Researcher: The target is bacterial ribosomal protein S18-alanine N-acetyltransferase.

Target sequence: MRGQSVMPYALRPMGPHDIDQVAAMEREAFPTLWPPTSYRRELKNRVAEYLVCVHEGEFVTVTPPRRTRLLRLFSRRNKPTAPLQVPLLVGFVGLWYQAGDAHIVSIAVREEYRRRGLGELLLIGAVEMATRRGQQVVTLEVRASNDAAQALYAKYGFSQTGLRPRYYADNHEDAVIMTSDQLGSAEYDALFAGLRKAFEERHGEATREYL

Starting nanobody, numbered sequentially along the chain: EVQLVESGGGLVQPGGSLRLSCAASGFTFNKYYSIHWVRRAPGKGEELVARILVVVGTTYYADSVKGRFTISADISKNTAYLQMNSLRVEDTAVYYCARSDIDPSDFDDEPEFDHWGQGTLVTVSS

Here is the predicted structure of the unmutated complex.
């Protein structure tokens, strides 16, 4: 049992109380994205699934969910509203399912939590989630200039399958399309199992929950 | 010892071509190495000109050189190249190659260059 530690991070499905933090992480990671994503609509989207990475034992105070105007007015007049504390989110990943493929539409880690293996943890979660949904491959777009992300995807058995010229509106940068090997094949499952084991040996275990 | 040695600089007229080489030693390329060409013109900061994620084969170019410059690598020779065509006076600079040894565990990091060459001067003048 030697050498196995536990990360203070876990993956779970995104819920409505996560929207504000995920939207803030989107703005930090993608400051020129327009229009901003409506995560309220994304949580109702039947072909979308999102995971969040929580920092276990860290909490933030948020404004309670909006009520009707009358209920909110009465609550504020009659007694103090207790702070709502929710877990601190440090990253997220979103998938859309189309024609048997899982497309990573967004993946990000908070800047102050980088270099802790959380990008890799989120990618592991995305591949596990896509596999549970019976998808054939995982695919995505990545900036041509983003060597770190491309190296991480290549580590996980992704390869370039296309290019979208001038794809990113902010600087007209090309996107590289990267696609995984076949999920569920014996070869890919062996690669992925080995990578997950190496991840846990390097960083520790992290609980991952899926719907 | 990791070393990067640039060669191929010189004086060339506008519209001409040069090919820069970056000979690497002390390591073998794998999918976690990128090679970058960075230039420094007098009185200006550093500009990332081009990069290649060597084994993966993906490339990036600054807008100022896109369509004119081509980065490539020959893994068997442990060497990266920058083919520079249609050169302009504003391409005059010292050109450096730099290696990044990428830790493939996170996204959106600025590259950290752990080794640099000594540079090669390119002068574009009529």
């Amino acid at each position: 049992m030697r050498g196995q530690s536990v990360m203070p991070y876990a993956l779970r499905p995104m819920g409505p109380h996560d929207i504000d933090q995920v939207a803030a992480m989107e703005r930090e990671a993608f400051p020129t994205l327009w229009p901003p994503t409506s995560y309220r609509r994304e949580l109702k989207n039947r072909v979308a699934e999102y995971l969040v990475c929580v920092h276990e034992g860290e909490f933030v105070t948020v404004t309670p969910p909006r009520r009707t105007r009358l209920l909110r007015l009465f609550s504020r007049r009659n007694k103090p509203t207790a702070p709502l504390q929710v877990p601190l989110l440090v990253g997220f990943v979103g998938l859309w399912y189309q024609a048997g493929d899982a497309h990573i539409v967004s993946i990000a880690v908070r800047e102050e939590y980088r270099r802790r293996g959380l990008g890799e943890l989120l990618l592991i979660g995305a591949v596990e989630m896509a596999t549970r949904r019976g998808q054939q491959v995982v695919t995505l777009e990545v900036r041509a200039s983003n060597d770190a992300a491309q190296a991480l995807y290549a580590k996980y058995g992704f390869s370039q399958t296309g290019l979208r010229p001038r794809y990113y509106a902010d600087n007209h940068e090309d996107a590289v399309i990267m696609t995984s090997d076949q999920l569920g094949s014996a070869e890919y499952d062996a690669l992925f199992a080995g990578l997950r084991k190496a991840f846990e040996e390097r960083h520790g275990e992290a609980t991952r929950e899926y719907l | 010892e990791v070393q990067l040695v640039e060669s191929g600089g010189g004086l060339v007229q506008p519209g001409g071509s040069l090919r820069l080489s970056c000979a690497a030693s002390g390591f073998t390329f794998n999918k976690y190495y990128s090679i970058h060409w960075v230039r420094r013109a007098p009185g200006k900061g550093e500009e990332l000109v081009a990069r290649i994620l060597v084994v993966v084969g993906t490339t990036y170019y600054a807008d100022s050189v896109k369509g004119r410059f081509t980065i490539s690598a020959d893994i068997s020779k442990n060497t990266a190249y920058l083919q520079m065509n249609s050169l302009r006076v504003e391409d005059t600079a010292v050109y450096y190659c730099a290696r990044s040894d990428i830790d493939p565990s996170d996204f959106d990091d600025e590259p950290e260059f752990d080794h640099w060459g000594q540079g090669t001067l390119v002068t574009v003048s009529s």

Modeller: All structures and binding outcomes here are computed predictions, not measurements.

Researcher: Does the nanobody bind better with methionine in place of Lys31 in CDR1 and tyrosine in place of Arg51 in CDR2?

Modeller: No, it is predicted to bind far worse, with no reliable placement on the target. Lys31 has no stable contact, whereas Arg51 rests against target Asp147. Losing a positive charge beside that acid is the likelier cause. The starting design remains the current lead.

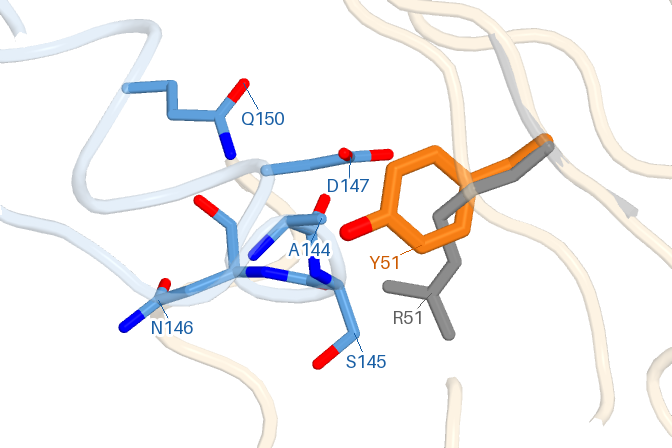
Tyrosine (orange) in place of Arg51 (gray), overlaid on the earlier pose near target Ser145, Asp147 and Gln150 (blue). Throughout, dashed lines are the polar contacts of just the one model drawn; the text follows the consensus of the predictions, so the two can differ.

Researcher: Tell me whether glutamine in place of Ser34 in CDR1, with aspartate in place of Glu112 in CDR3, affects binding.

Modeller: It seems to: predicted binding weakens sharply. Ser34 hydrogen-bonds to target Asp147, and Glu112 forms a salt bridge with target Arg115. Glutamine may crowd its site or aspartate fall short, but there is no trustworthy pose to check. Neither is kept.

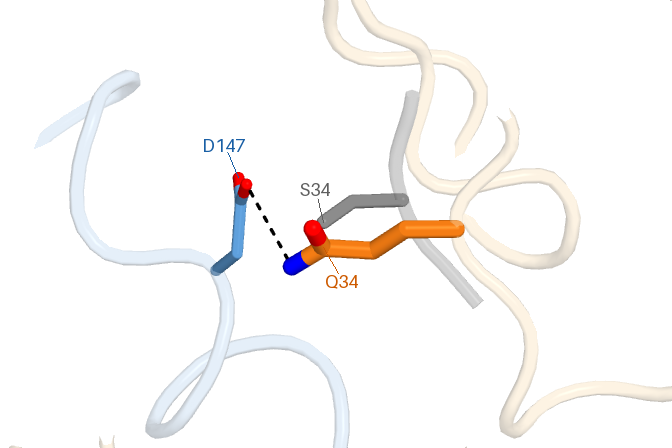
Glutamine in place of Ser34, with target Asp147.

Researcher: Does tyrosine in place of Asp108 in CDR3 render the binder less effective?

Modeller: No, more effective in the prediction. Aspartate hydrogen-bonds to target Asn146. Tyrosine instead bonds to the backbone of target Val109 and lies against that residue and target Arg114. Binder Asp106 also gains contact with target Arg115. The added packing apparently outweighs losing the Glu112 salt bridge and a backbone hydrogen bond between binder Ser105 and target Glu120. This becomes the current lead.

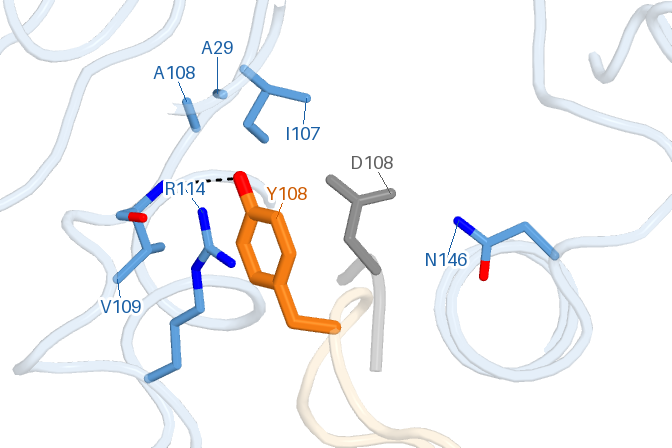
Tyrosine in place of Asp108, with target Val109, Arg114 and Asn146.

Researcher: Do asparagine in place of Arg51 and tyrosine in place of Ser105 in CDR3 give better affinity than the current lead has?

Modeller: No, much poorer predicted affinity, and no dependable pose. In the current lead, Arg51 pairs with target Asp147 and bonds to the backbone of target Ser145, while Ser105 only grazes the target. Lost charge or added bulk could be responsible. Both mutations are dropped.

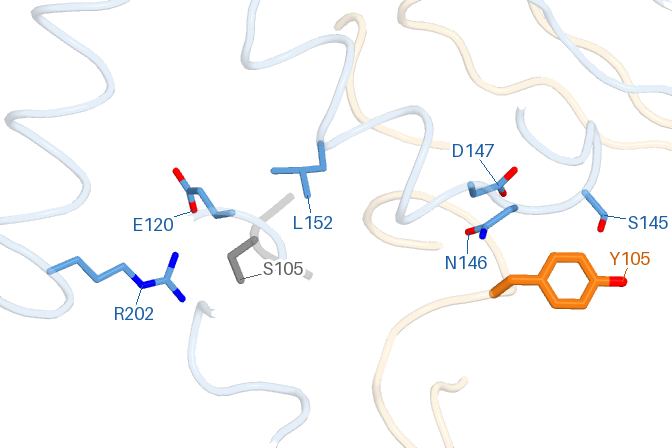
Tyrosine in place of Ser105, overlaid on the earlier pose near target Glu120, Leu152 and Arg202.

Researcher: Does binding go up with leucine in place of Pro104 and asparagine in place of Asp109, both in CDR3?

Modeller: No, modelled binding is far worse. Pro104 sits against target Ala151 and Lys155, and Asp109 forms a salt bridge with target Arg115. The variant finds no convincing fit, perhaps because the loop loses rigidity, a charge pair or both. The current lead stands.

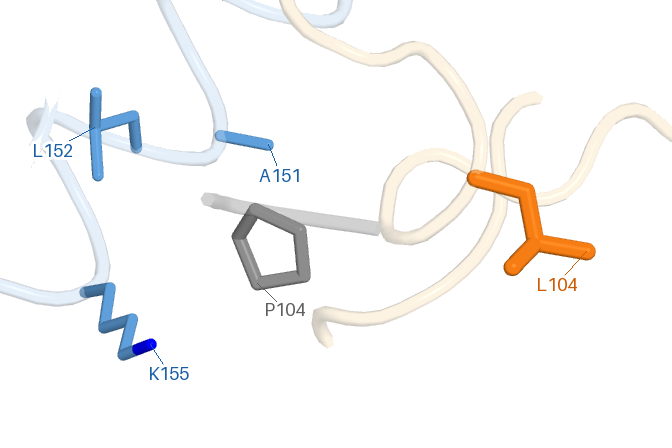
Leucine in place of Pro104, overlaid on the earlier pose near target Ala151, Leu152 and Lys155.

Researcher: Tell me whether serine in place of Tyr32 in CDR1 affects binding.

Modeller: It seems to: predicted binding weakens. The ring covers Ala151 and Lys155 on a target helix, while serine makes no lasting contact. New contacts elsewhere apparently cannot replace that packing, so Tyr32 stays.

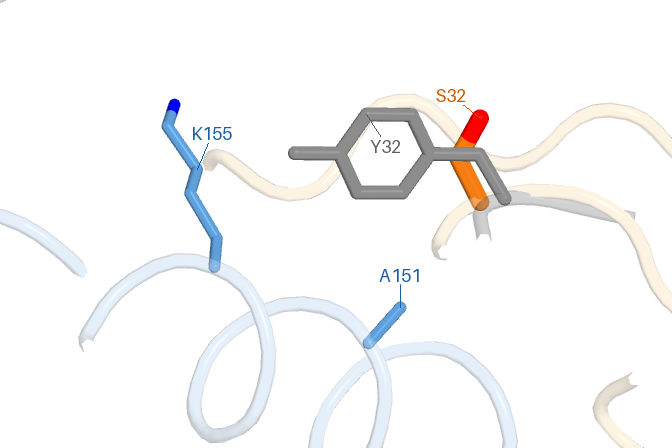
Serine in place of Tyr32, with target Ala151 and Lys155.

Researcher: Do glutamate in place of Ser34 and isoleucine in place of Asp109 render the binder less effective?

Modeller: Yes, far less effective as modelled, with no reliable pose. Glutamate would bring a negative charge up to target Asp147, and isoleucine cannot keep the salt bridge to target Arg115. Either could hurt, and neither goes forward.

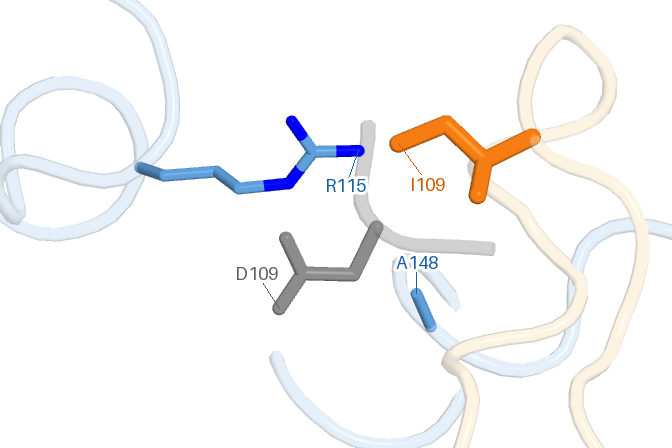
Isoleucine in place of Asp109, overlaid on the earlier pose near target Arg115 and Ala148.

Researcher: Does glycine in place of Ser34 give better affinity than the current lead has?

Modeller: No, about equal predicted affinity. The hydrogen bond to target Asp147 disappears, while binder Val56 gains contact with target Ala154 and binder Arg51 shifts its bond from target Ser145 to Ala144. The serine's bond looks dispensable, so its loss alone probably doesn't explain the glutamine and glutamate steps. The current lead keeps serine.

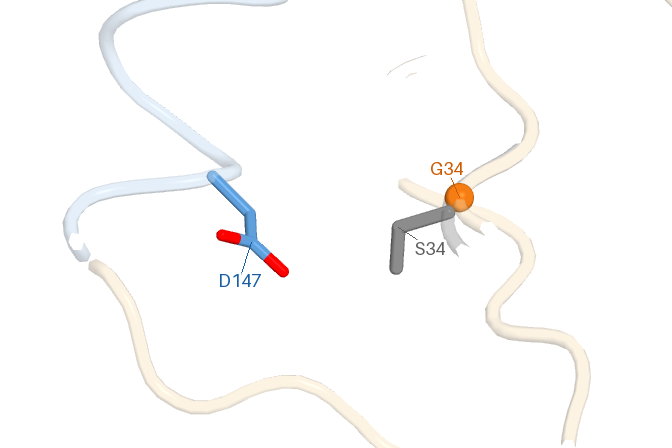
Glycine in place of Ser34, with target Asp147.

Researcher: Do aspartate in place of Ile102 and asparagine in place of Tyr108, both in CDR3, make it bind better?

Modeller: No, it is expected to bind far worse, and its placement is uncertain. Ile102 lies against target Asp147, Ala148 and Ala151, where aspartate would set acid beside acid. Asparagine removes the ring that meets target Val109 and Arg114. Both are plausible causes, and both are discarded.

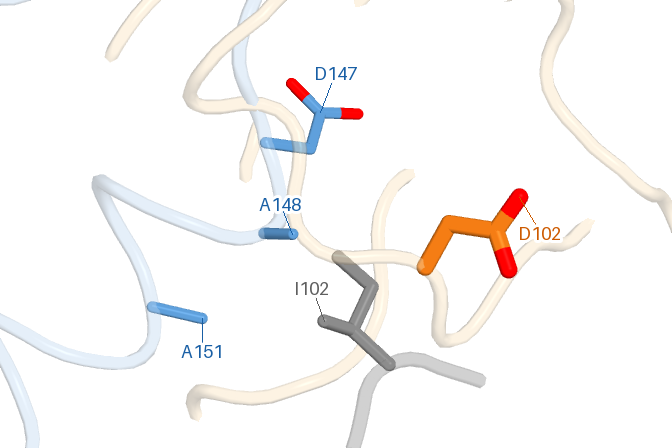
Aspartate in place of Ile102, overlaid on the earlier pose near target Asp147, Ala148 and Ala151.

Researcher: Tell me whether isoleucine in place of Leu53 in CDR2, with threonine in place of Phe107 in CDR3, affects binding.

Modeller: It seems to: computed binding weakens greatly, leaving no credible pose. Leu53 touches target Asp147 and Gln150. Phe107 occupies a hydrophobic patch formed by target Ile107, Gly119, Ala149 and Leu152. Small, polar threonine probably suits that patch poorly, though altered branching at position 53 may also matter. The current lead is unchanged.

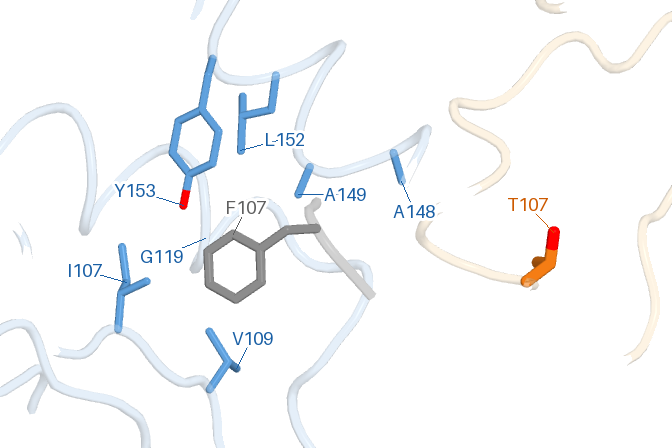
Threonine in place of Phe107, overlaid on the earlier pose near target Ile107, Gly119, Ala149 and Leu152.

Researcher: Do asparagine in place of Val56 in CDR2 and glutamine in place of Asp103 in CDR3 render the binder less effective?

Modeller: Yes, far less effective by prediction. Val56 contacts target Gln150 and Met178, and Asp103 forms a salt bridge with target Arg202. The amides give up a nonpolar surface and a charge, but without a reliable pose the cause is unclear. Neither is kept.

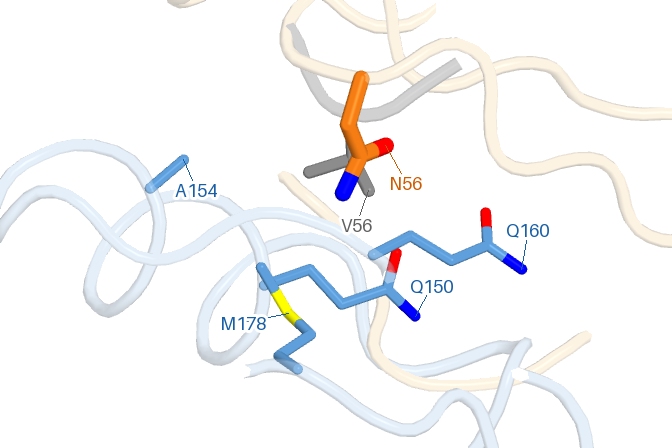
Asparagine in place of Val56, overlaid on the earlier pose near target Gln150 and Met178.

Researcher: Do histidine in place of Ser34 and alanine in place of Asp103 give better affinity than the current lead has?

Modeller: No, much poorer predicted affinity, with no settled placement. Histidine may be too bulky beside target Asp147, and alanine cannot pair with target Arg202. This step cannot separate those effects, and both mutations are dropped.

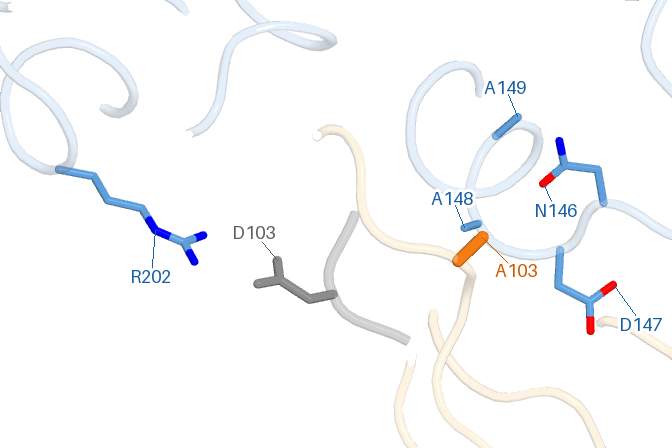
Alanine in place of Asp103, overlaid on the earlier pose near target Asn146, Ala148 and Arg202.

Researcher: Do lysine in place of Arg51 and isoleucine in place of Phe107 make it bind better?

Modeller: Yes, predicted binding goes up. Lysine keeps the salt bridge to target Asp147 and hydrogen-bonds to the target's Gln150 and Ala144 backbone. The new isoleucine covers less of the hydrophobic patch, but touches target Ile107 and Ala108, and its backbone bonds to target Asn146. Preserving charge at one site and hydrophobicity at the other may be why the pair is tolerated, though neither can be credited alone. Both enter the current lead.

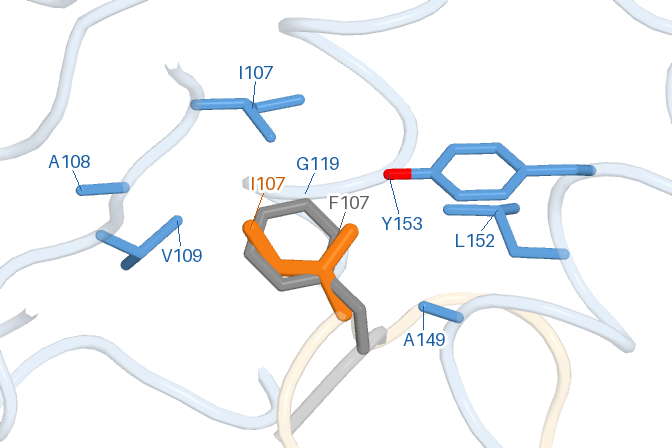
Isoleucine in place of Phe107, with target Ile107, Ala108, Gly119 and Leu152.

Researcher: Tell me whether histidine in place of Lys31, with leucine in place of Val55 in CDR2, affects binding.

Modeller: It seems to: modelled binding improves. Lys31 only brushes the target, and Val55 and both new residues make no stable contact. Elsewhere, binder Tyr32 gains a hydrogen bond to the backbone of target Lys155, and binder Ile107 reaches target Gly119. The effect may be indirect, as contacts at the mutated sites don't explain it. Both are carried forward.

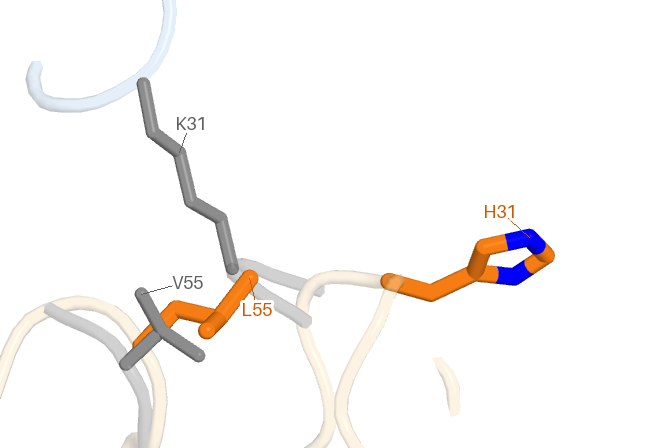
Histidine in place of Lys31 and leucine in place of Val55, with the old binder overlaid on the new pose and no target residue near enough to draw.

Researcher: Do aspartate in place of Ser105 and methionine in place of the binder's Ile107 render it less effective?

Modeller: No, it is predicted to be more effective. Where serine hardly engages, aspartate forms salt bridges with target Lys155 and Arg202, despite the like charge of target Glu120 nearby. Long, flexible methionine spans target Ile107, Gly119, Ala149 and Leu152. Binder Asp106 gains a salt bridge to target Arg115, while binder Asp103 loses its bridge to Arg202 and binder Pro104 its backbone bond to Lys155. Charge pairing and fuller packing may both contribute, and both mutations are kept.

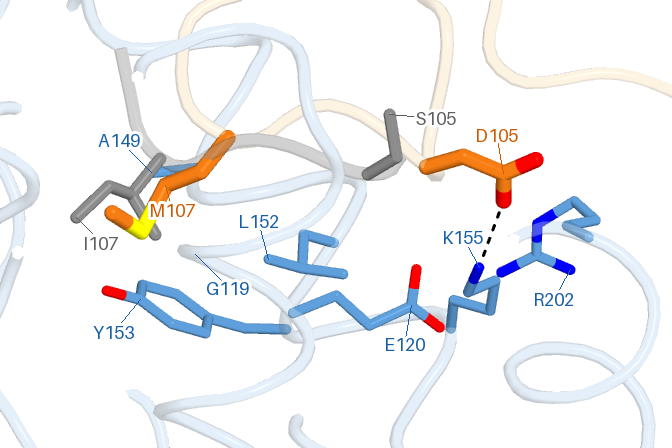
Aspartate in place of Ser105 and methionine in place of Ile107, with target Glu120, Ala149, Leu152, Lys155 and Arg202.

Researcher: Which design comes out best overall?

Modeller: The one carrying His31, Lys51, Leu55, Asp105, Met107 and Tyr108. It is predicted to bind far better than the start, with a confidently modelled interface.

Final sequence: EVQLVESGGGLVQPGGSLRLSCAASGFTFNHYYSIHWVRRAPGKGEELVAKILVLVGTTYYADSVKGRFTISADISKNTAYLQMNSLRVEDTAVYYCARSDIDPDDMYDEPEFDHWGQGTLVTVSS

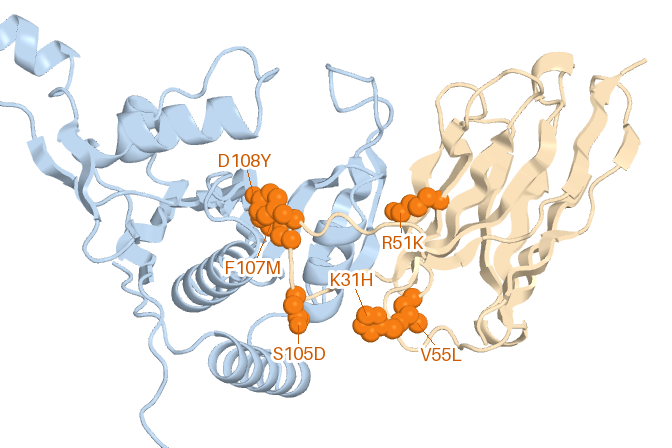
The final complex, with the target pale blue, the binder pale orange and side chains that differ from the start as orange spheres.

Researcher: What does this target want from a binder?

Modeller: The predictions favor a CDR3 that combines nonpolar packing with acidic side chains. That means a sizeable hydrophobic residue at binder position 107, tyrosine at 108 against target Val109 and Arg114, and aspartates at 105, 106 and 109 facing target Lys155, Arg202 and Arg115.

They also favor a positive charge at binder position 51 beside target Asp147, and Tyr32 against the target's Ala151 helix, which binder Leu53, Ile102 and Pro104 also touch. Position 34 accepts serine or glycine. Binder Thr58, Tyr60 and Lys66 extend the interface, but no step tests them.

They argue against shrinking Tyr32 to serine. More tentatively, since the evidence comes from paired mutations, they argue against bulk at 34, neutral residues at 51, 103 or 109, polar residues at 102 or 107, and replacing Pro104.